Mutating an antibody Fv against a DUF1922 protein

The target was a DUF1922 domain-containing protein from a Candidatus Bathyarchaeota archaeon. Its binding site spanned strands, loops and part of a helix, mixing basic and hydrophobic side chains.

Target sequence: MVSNRRRGFIIVRCPYCSNLSIAKISYRSRSCSFCGRRFTISQATIVKYADDARMASEIVRSLKKRLRV

Starting Fv: VH: QVQLQQSGAELMKPGASVKISCKATGYTFTDYYMEWVKQRPGHGLEWIGEIDPDDGDTHYNEKFKGKATFTADKSSNTAYMQLSSLTSEDSAVYYCARHRPYGFPLTFYWGQGTSVTVSS VL: DIKMTQSPSSMYASLGERVTITCKASQDIYNNLNWFQQKPGKSPKTLIYRASNLKDGVPSRFSGSGSGQDYSLTISSLEYEDMGIYYCLQLLKYPRTFGSGTKLEIK

Modelled complex:
Amino acid sequence: MVSNRRRGFIIVRCPYCSNLSIAKISYRSRSCSFCGRRFTISQATIVKYADDARMASEIVRSLKKRLRV
Amino acid sequence: QVQLQQSGAELMKPGASVKISCKATGYTFTDYYMEWVKQRPGHGLEWIGEIDPDDGDTHYNEKFKGKATFTADKSSNTAYMQLSSLTSEDSAVYYCARHRPYGFPLTFYWGQGTSVTVSS
Amino acid sequence: DIKMTQSPSSMYASLGERVTITCKASQDIYNNLNWFQQKPGKSPKTLIYRASNLKDGVPSRFSGSGSGQDYSLTISSLEYEDMGIYYCLQLLKYPRTFGSGTKLEIK
């Protein structure tokens, strides 16, 4: 069993603005939540895995707090 | 001033385990990922993996799964890497480096390195 | 894994010379590339992040360029303090992978 959590959702870094976006693992592409530009998941760095949407939202909030410092 | 202070040099025998520490000062320890990197003499740099000290989440290079284990102690602002079942192939300088894989800047800040020598 | 092919492996150059070091990735890495300098006996230092962004405190004679699979680090006018080994690192995919390094020596 792989130690990484790969179920459901991922938090990715937008390849254009470096801000965070949430995607389902099944997505091929999405629009950045911050800059609006569309990117494929294959061009984005994965920052964390999340089991479900609620966990993904909590993780993004936590990661965004780190940017303020 | 950001500083990553690593533990001192280790002289080890084959089959033993060693634990390298990386103490962070000058920034909030849980705000950044900690990277671990191997450098053998005369060879390049090789990424071992990373840990998020905030929640303990890890990513390992497949080549080092079973060899390296990362932990982080928030109370002491210290990250650790344990290397098990040492062989001469594990003789190297090991670096910790602070990194954040999102936002700006996307840079590394490096510790001073820890030399591990495994006599065979 | 993304393979980083760095060249040259070593080089000699004169003071004041323009120096260029290259890294080629085995696939598009979308500018997710950092450059590092390592002086003898020292830990690496970041020079460039995201292919072309100069880290604060790094001399302006250093610059990074490239896109897709092909990236370069340029030193516009070589100085004695620039001797060392230079590495690229791709940060797009796990595992993160370094180039093999370029040893730069000054005559």

All structures were computer models, and all binding effects were predicted from them rather than measured. Numbering is sequential along each chain; antibody residues are marked VH or VL, and unmarked residues are the target's. Each mutant was made from, and compared with, the best design so far, called the reference.

1. VH Tyr102→Met replaced a ring that lay against Arg13, Leu20, Val47, Leu63 and Leu67 and hydrogen-bonded to the Leu63 backbone. The mutation was predicted to be unfavorable for binding. Methionine kept only Leu20 and Leu67, suggesting that a slender chain covered this patch less well.

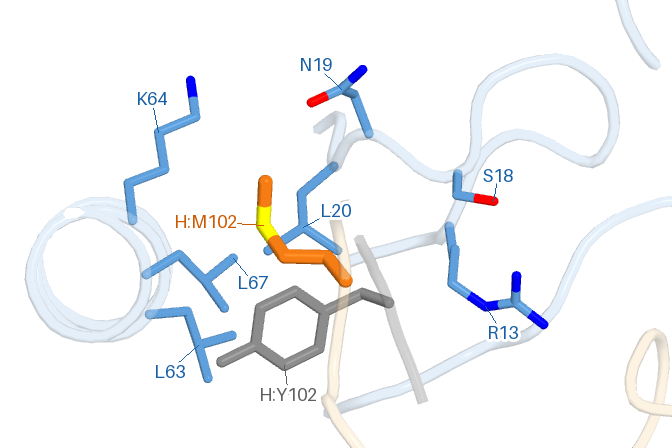
VH Tyr102→Met, with the old side chain gray, the new one orange, and target residues including Leu20, Leu63 and Leu67 blue. These views use one predicted model apiece and draw its polar contacts as dashes; only those that persist from model to model count as bonds in the text.

2. VH Arg100→Pro, Tyr102→Ile and Phe104→Met changed that ring and two neighbors, the arginine touching Leu67 and the phenylalanine Cys17 and Ser18. Against the reference, they lowered predicted affinity. The pose shifted, isoleucine missed Arg13, proline only grazed Leu67, and methionine moved onto Leu67. No single mutation could be blamed.

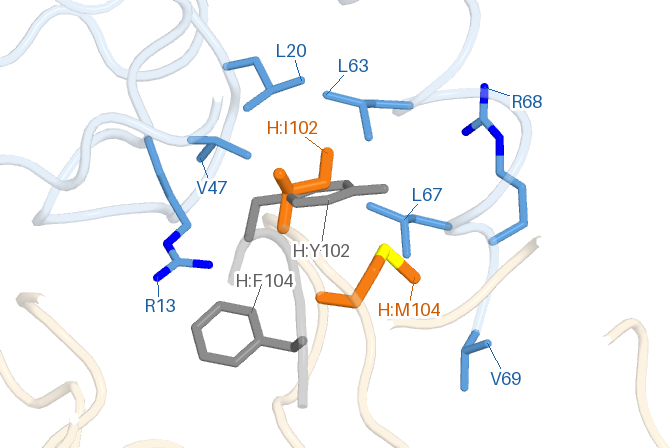
VH Tyr102→Ile and Phe104→Met near Leu20, Val47, Leu63 and Leu67.

3. VH Thr30→Leu, Asp57→Glu and Tyr102→Phe altered, respectively, a residue whose backbone bonded to Arg66, a salt-bridge partner of Lys48, and the same ring. Together they weakened the modelled interaction. No reliable binding arrangement emerged, leaving the cause unresolved.

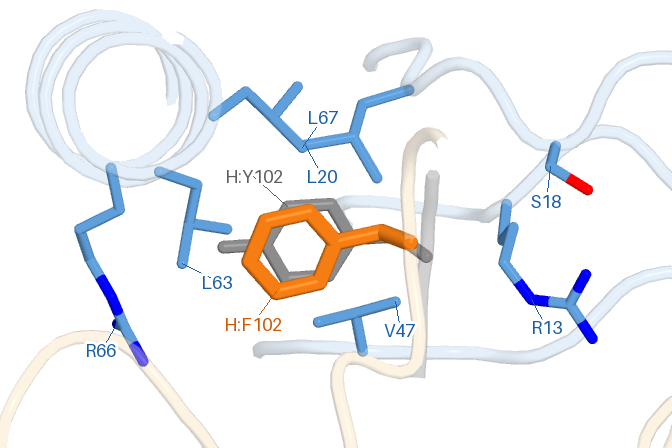
VH Tyr102→Phe near Arg13, Leu20 and Leu63.

4. VL Tyr94→His changed a CDR-L3 residue that only brushed Ile46. It was computed to be favorable for binding and entered the reference. Histidine also just brushed Ile46, and VL Leu92 lost contact with Ala44, so the contacts did not explain the gain.

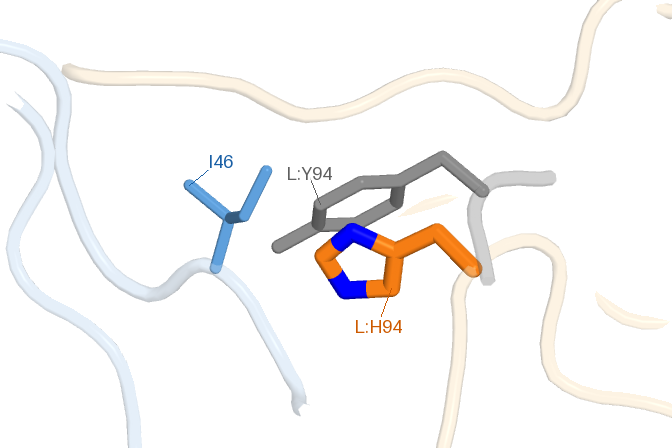
VL Tyr94→His beside Ile46.

5. VL Tyr30→Arg replaced a CDR-L1 ring that rested on Pro15, Tyr16 and Gln43 and hydrogen-bonded to the last. Relative to the reference, predicted affinity fell. Arginine kept these contacts, which left the loss unexplained, although its charge may have suited this basic target poorly.

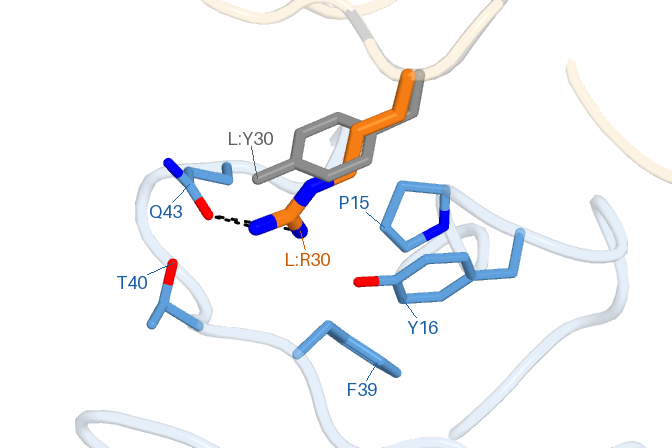
VL Tyr30→Arg near Pro15, Tyr16 and Gln43.

6. VL Leu92→Asp changed a residue that packed against Pro15 and Gln43 while its backbone hydrogen-bonded to Thr45. It greatly weakened the predicted interaction. Aspartate merely skimmed the loop from Ser42 to Thr45, so leucine's nonpolar bulk had probably held the backbone in bonding position.

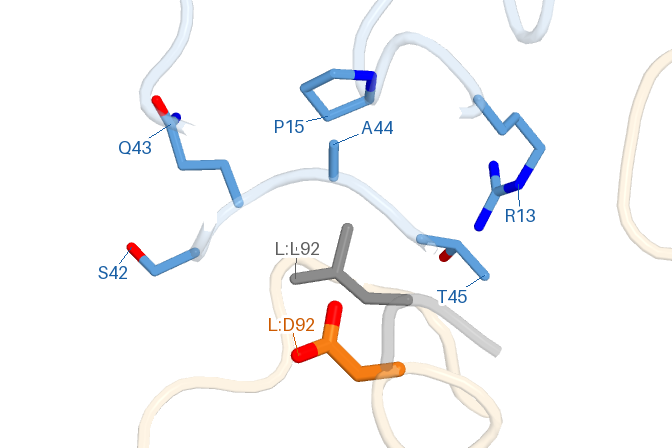
VL Leu92→Asp near Pro15, Gln43 and Thr45.

7. VH Asp31→Asn, Asp52→Ser and Asp57→Ile removed three acids: the first touched Arg66, the second formed salt bridges with Lys48 and Arg66, and the third paired with Lys48. The set was predicted to be highly unfavorable. It gave no dependable pose; lost charge pairing was a plausible cause.

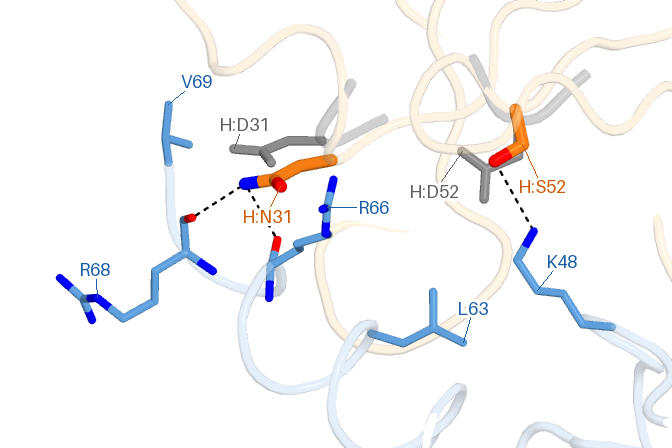
VH Asp31→Asn and Asp52→Ser near Lys48 and Arg66.

8. VH Tyr33→Thr came with VL Tyr30→Arg and VL Arg96→Trp. The VH tyrosine had bonded to the Val47 backbone, the VL tyrosine had touched Pro15, Tyr16 and Gln43, and the arginine had lacked a stable partner. Predicted affinity rose above baseline, and all three joined the reference. VL Trp96 packed against Thr45, VL Arg30 hydrogen-bonded to Tyr16, and VH Thr33 made no lasting contact. Since VL Tyr30→Arg alone had fared worse, the gain presumably required one or both companions.

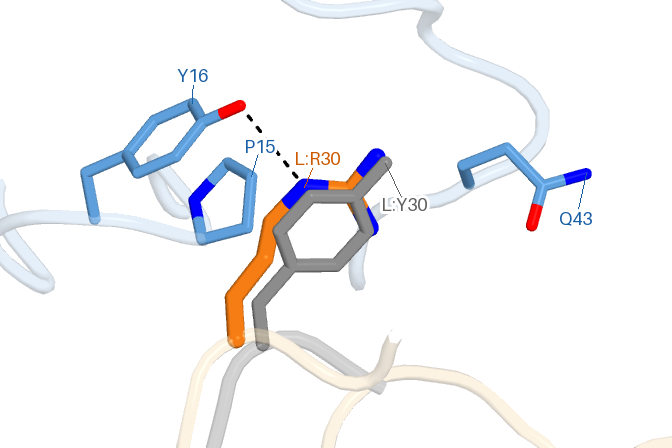
VL Tyr30→Arg with Pro15, Tyr16 and Gln43.

9. VH Phe108→Leu shrank a CDR-H3 residue with no consistent target contact. It sharply weakened the computed interaction. CDR-H1 gained contacts with Arg66 and Leu67, but VL Trp96 lost Thr45 and VH Tyr102 lost Val47. The phenylalanine may have supported the binding loops from within.

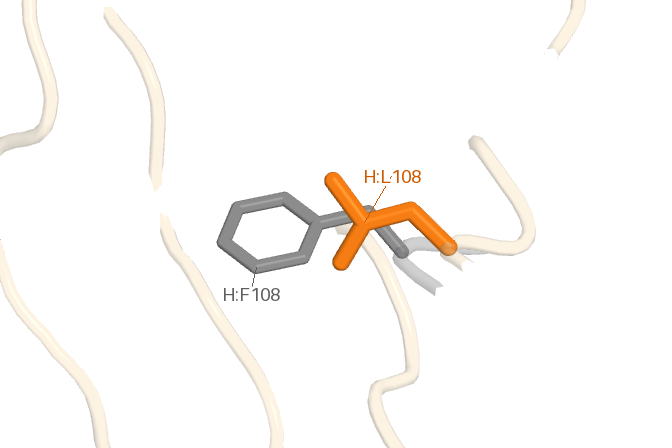
VH Phe108→Leu, with no target residue close enough to draw.

10. VH Tyr102→Arg put a positive charge in place of the ring spanning Arg13 and the hydrophobic patch. It was predicted to be strongly unfavorable. No trustworthy pose resulted, perhaps because arginine was costly to bury among leucines and repelled Arg13.

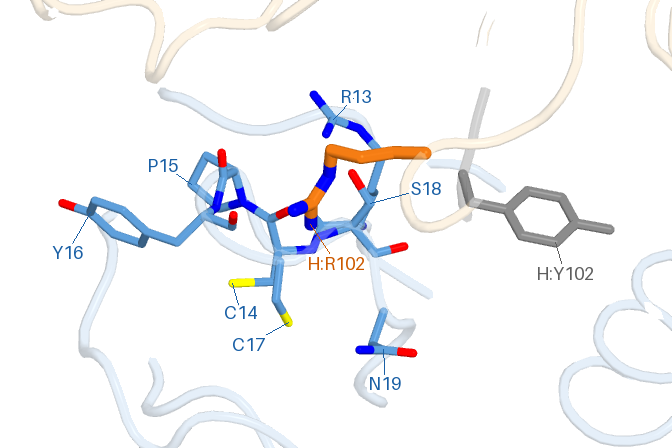
VH Tyr102→Arg laid onto the reference pose, near Arg13, Cys17 and Ser18.

11. VH His99→Lys changed a CDR-H3 residue that did not steadily touch the target. It raised predicted affinity and was carried into the reference. Lysine made no steady contact either, but VH Pro101 reached Leu63, and the backbones of VH Thr30 and VH Asp31 bonded to Arg66. The benefit was probably indirect, through loop positioning.

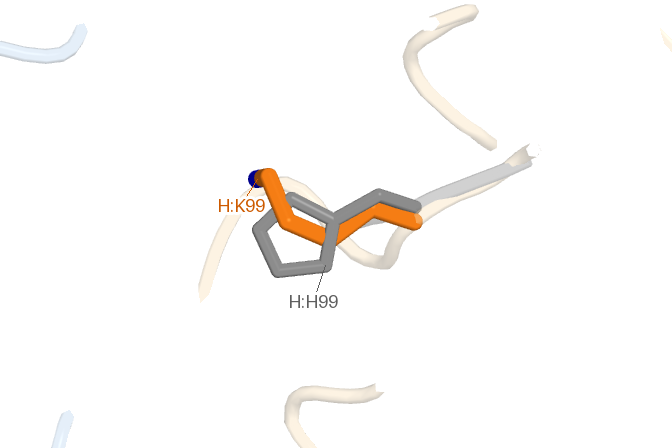
VH His99→Lys, with no target residue in drawing range.

12. VH Asp52→Glu, Thr58→Ile and Gly103→Tyr altered, respectively, a partner of Lys48 and Arg66, a noncontacting residue, and a glycine bonded backbone to backbone with Ser18. They severely weakened the modelled interaction. Without a credible pose the cause stayed uncertain, though crowding near Ser18 was possible.

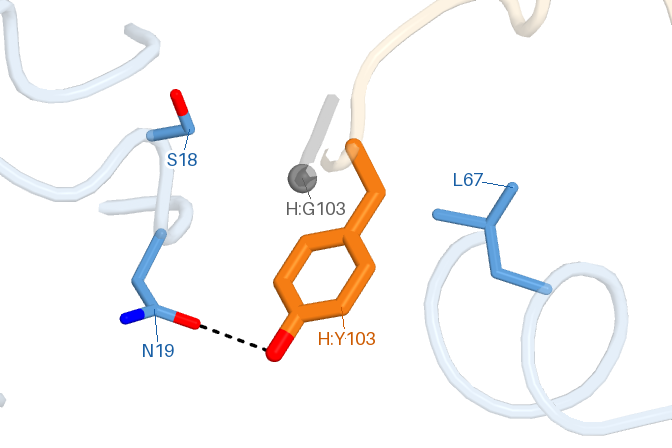
VH Gly103→Tyr near Ser18, Asn19 and Leu67.

13. VH Asp52→Glu and Gly103→Phe changed the same acid and glycine, while VL His94→Tyr reverted a residue grazing Thr45 and Ile46. The combination was computed to be unfavorable. Glutamate kept both salt bridges and tyrosine met Thr45. Phenylalanine reached Asn19, Leu20, Lys64, Leu67 and Val69 but lacked glycine's bonds to Ser18, a loss the extra packing may not have repaid.

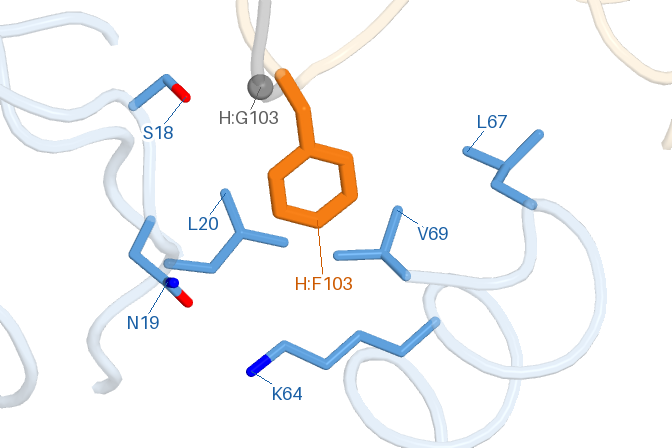
VH Gly103→Phe near Asn19, Leu20, Lys64 and Leu67.

14. VH Pro101→Val and Tyr102→Phe accompanied VL Gln27→Asn. Proline had touched Leu63 and Leu67; tyrosine had touched Arg13, Leu20, Leu63 and Lys64; glutamine had bonded to Gln43. Predicted affinity stayed near baseline, and the reference was kept. Valine met Val47 and Leu63, and asparagine scarcely reached Gln43. Phenylalanine retained tyrosine's partners and added Ser18 and Leu67, suggesting that the hydroxyl was dispensable in this setting.

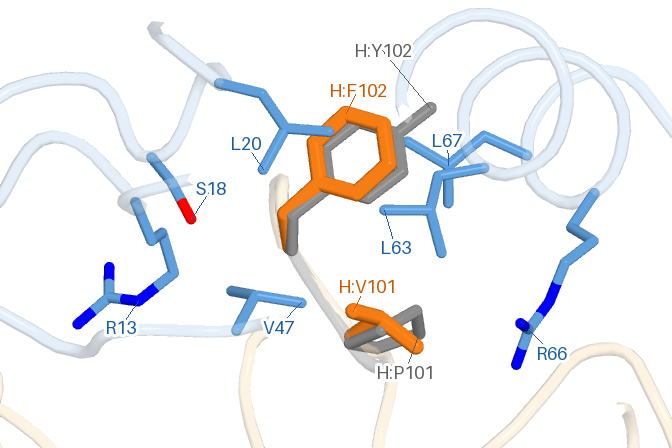
VH Tyr102→Phe and Pro101→Val near Arg13, Leu20, Val47 and Leu63.

15. VH Leu106→Tyr enlarged a residue resting against Arg13. It left the predicted interaction essentially unchanged and was not retained. Tyrosine also rested there while VH Tyr102 lost its Arg13 contact, so the added bulk apparently brought no net benefit.

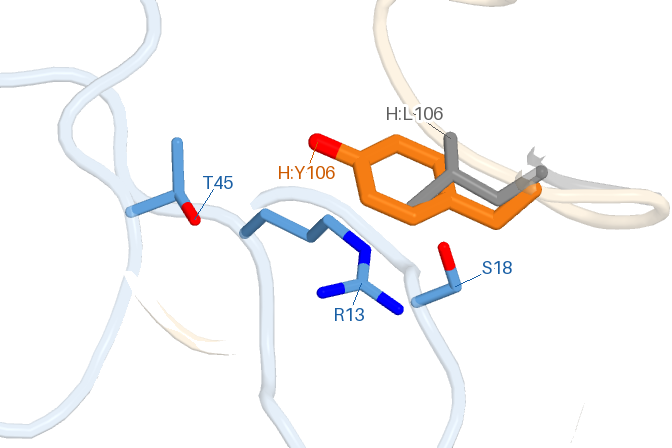
VH Leu106→Tyr near Arg13, Ser18 and Thr45.

16. VH Gly103→Asp added a side chain where the backbone bonded to Ser18. It was predicted to be unfavorable for binding. Aspartate hydrogen-bonded to Ser18 and touched Leu67, but the backbone pairing disappeared, as it had with phenylalanine. Glycine probably permitted a close approach that larger residues hindered.

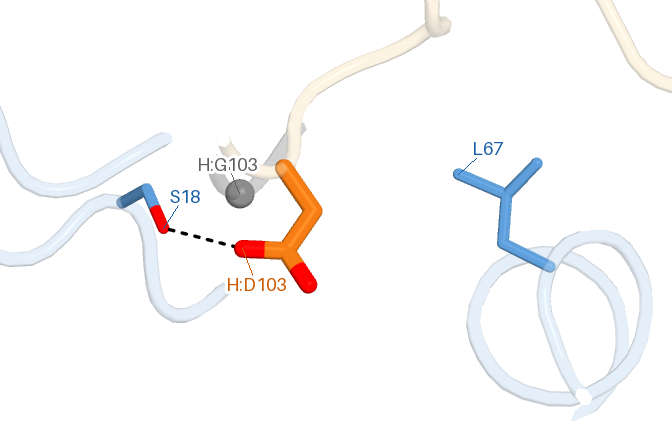
VH Gly103→Asp with Ser18 and Leu67.

17. VH Lys99→Gly removed a side chain with no stable target partner. Compared with the reference, predicted affinity dropped steeply. The Fv could not be placed reliably, perhaps because glycine loosened a loop base that histidine and lysine had supported.

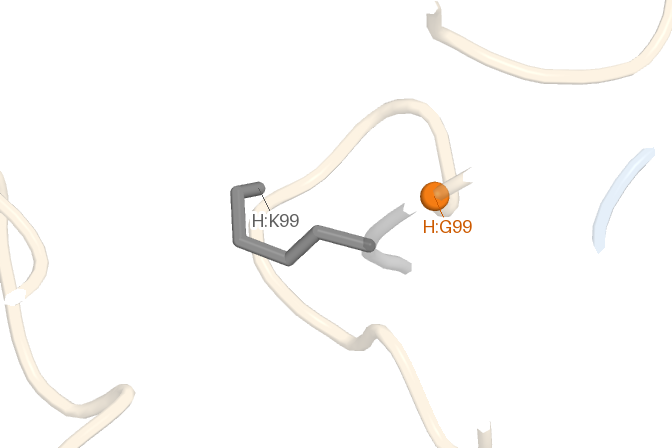
VH Lys99→Gly, with no target residue near enough to show.

18. VH Tyr102→Leu replaced the ring contacting Arg13, Leu20, Leu63 and Lys64. It weakened the computed interaction. Leucine kept most partners, exchanging Lys64 for Leu67, but like methionine it probably filled the space less well than a flat aromatic ring.

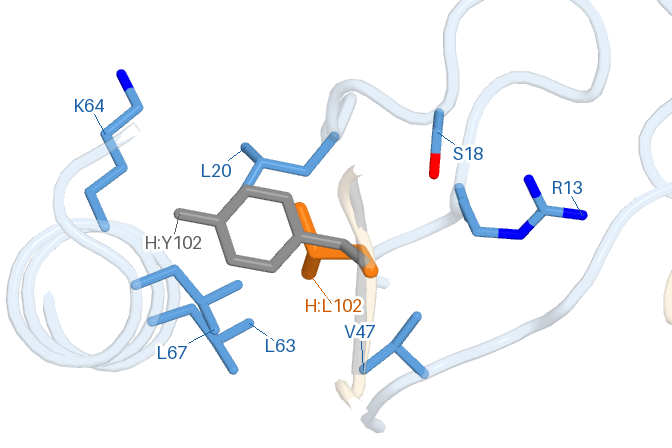
VH Tyr102→Leu near Arg13, Leu20, Leu63 and Leu67.

The best design was mutant 11, predicted to bind far better than the starting Fv. It carried VH Tyr33→Thr and His99→Lys, with VL Tyr30→Arg, Tyr94→His and Arg96→Trp.

Final Fv: VH: QVQLQQSGAELMKPGASVKISCKATGYTFTDYTMEWVKQRPGHGLEWIGEIDPDDGDTHYNEKFKGKATFTADKSSNTAYMQLSSLTSEDSAVYYCARKRPYGFPLTFYWGQGTSVTVSS VL: DIKMTQSPSSMYASLGERVTITCKASQDIRNNLNWFQQKPGKSPKTLIYRASNLKDGVPSRFSGSGSGQDYSLTISSLEYEDMGIYYCLQLLKHPWTFGSGTKLEIK

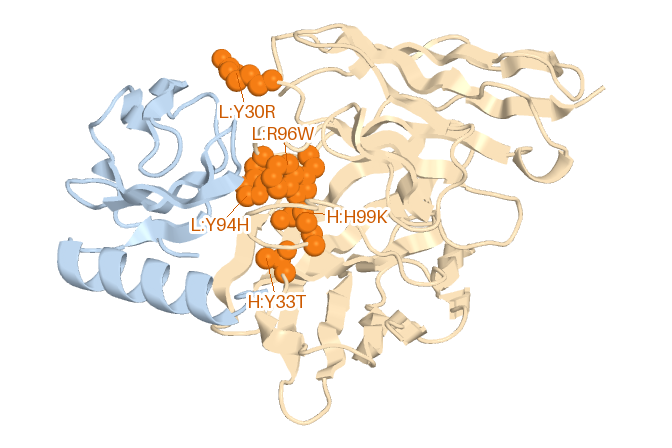
The final complex, with the target pale blue, the Fv pale orange, and side chains differing from the start as orange spheres.

The predictions favored an aromatic ring at VH 102 against Arg13, Leu20 and Leu63, followed by glycine at VH 103 for backbone pairing with Ser18. They favored keeping the acidic CDR-H2, where VH Asp52, Asp54, Asp55 and Asp57 faced the target's Lys48 and Arg66, and leucine at VL 92 beside Gln43 and Thr45. Tryptophan at VL 96 added packing, though it was tested only in combination. Residues with little direct contact mattered too, with lysine preferred at VH 99, phenylalanine at VH 108 and histidine at VL 94. The models argued against charged or aliphatic replacements at VH 102, side chains at VH 103, aspartate at VL 92, glycine at VH 99, and stripping the acids that met the target's basic patch.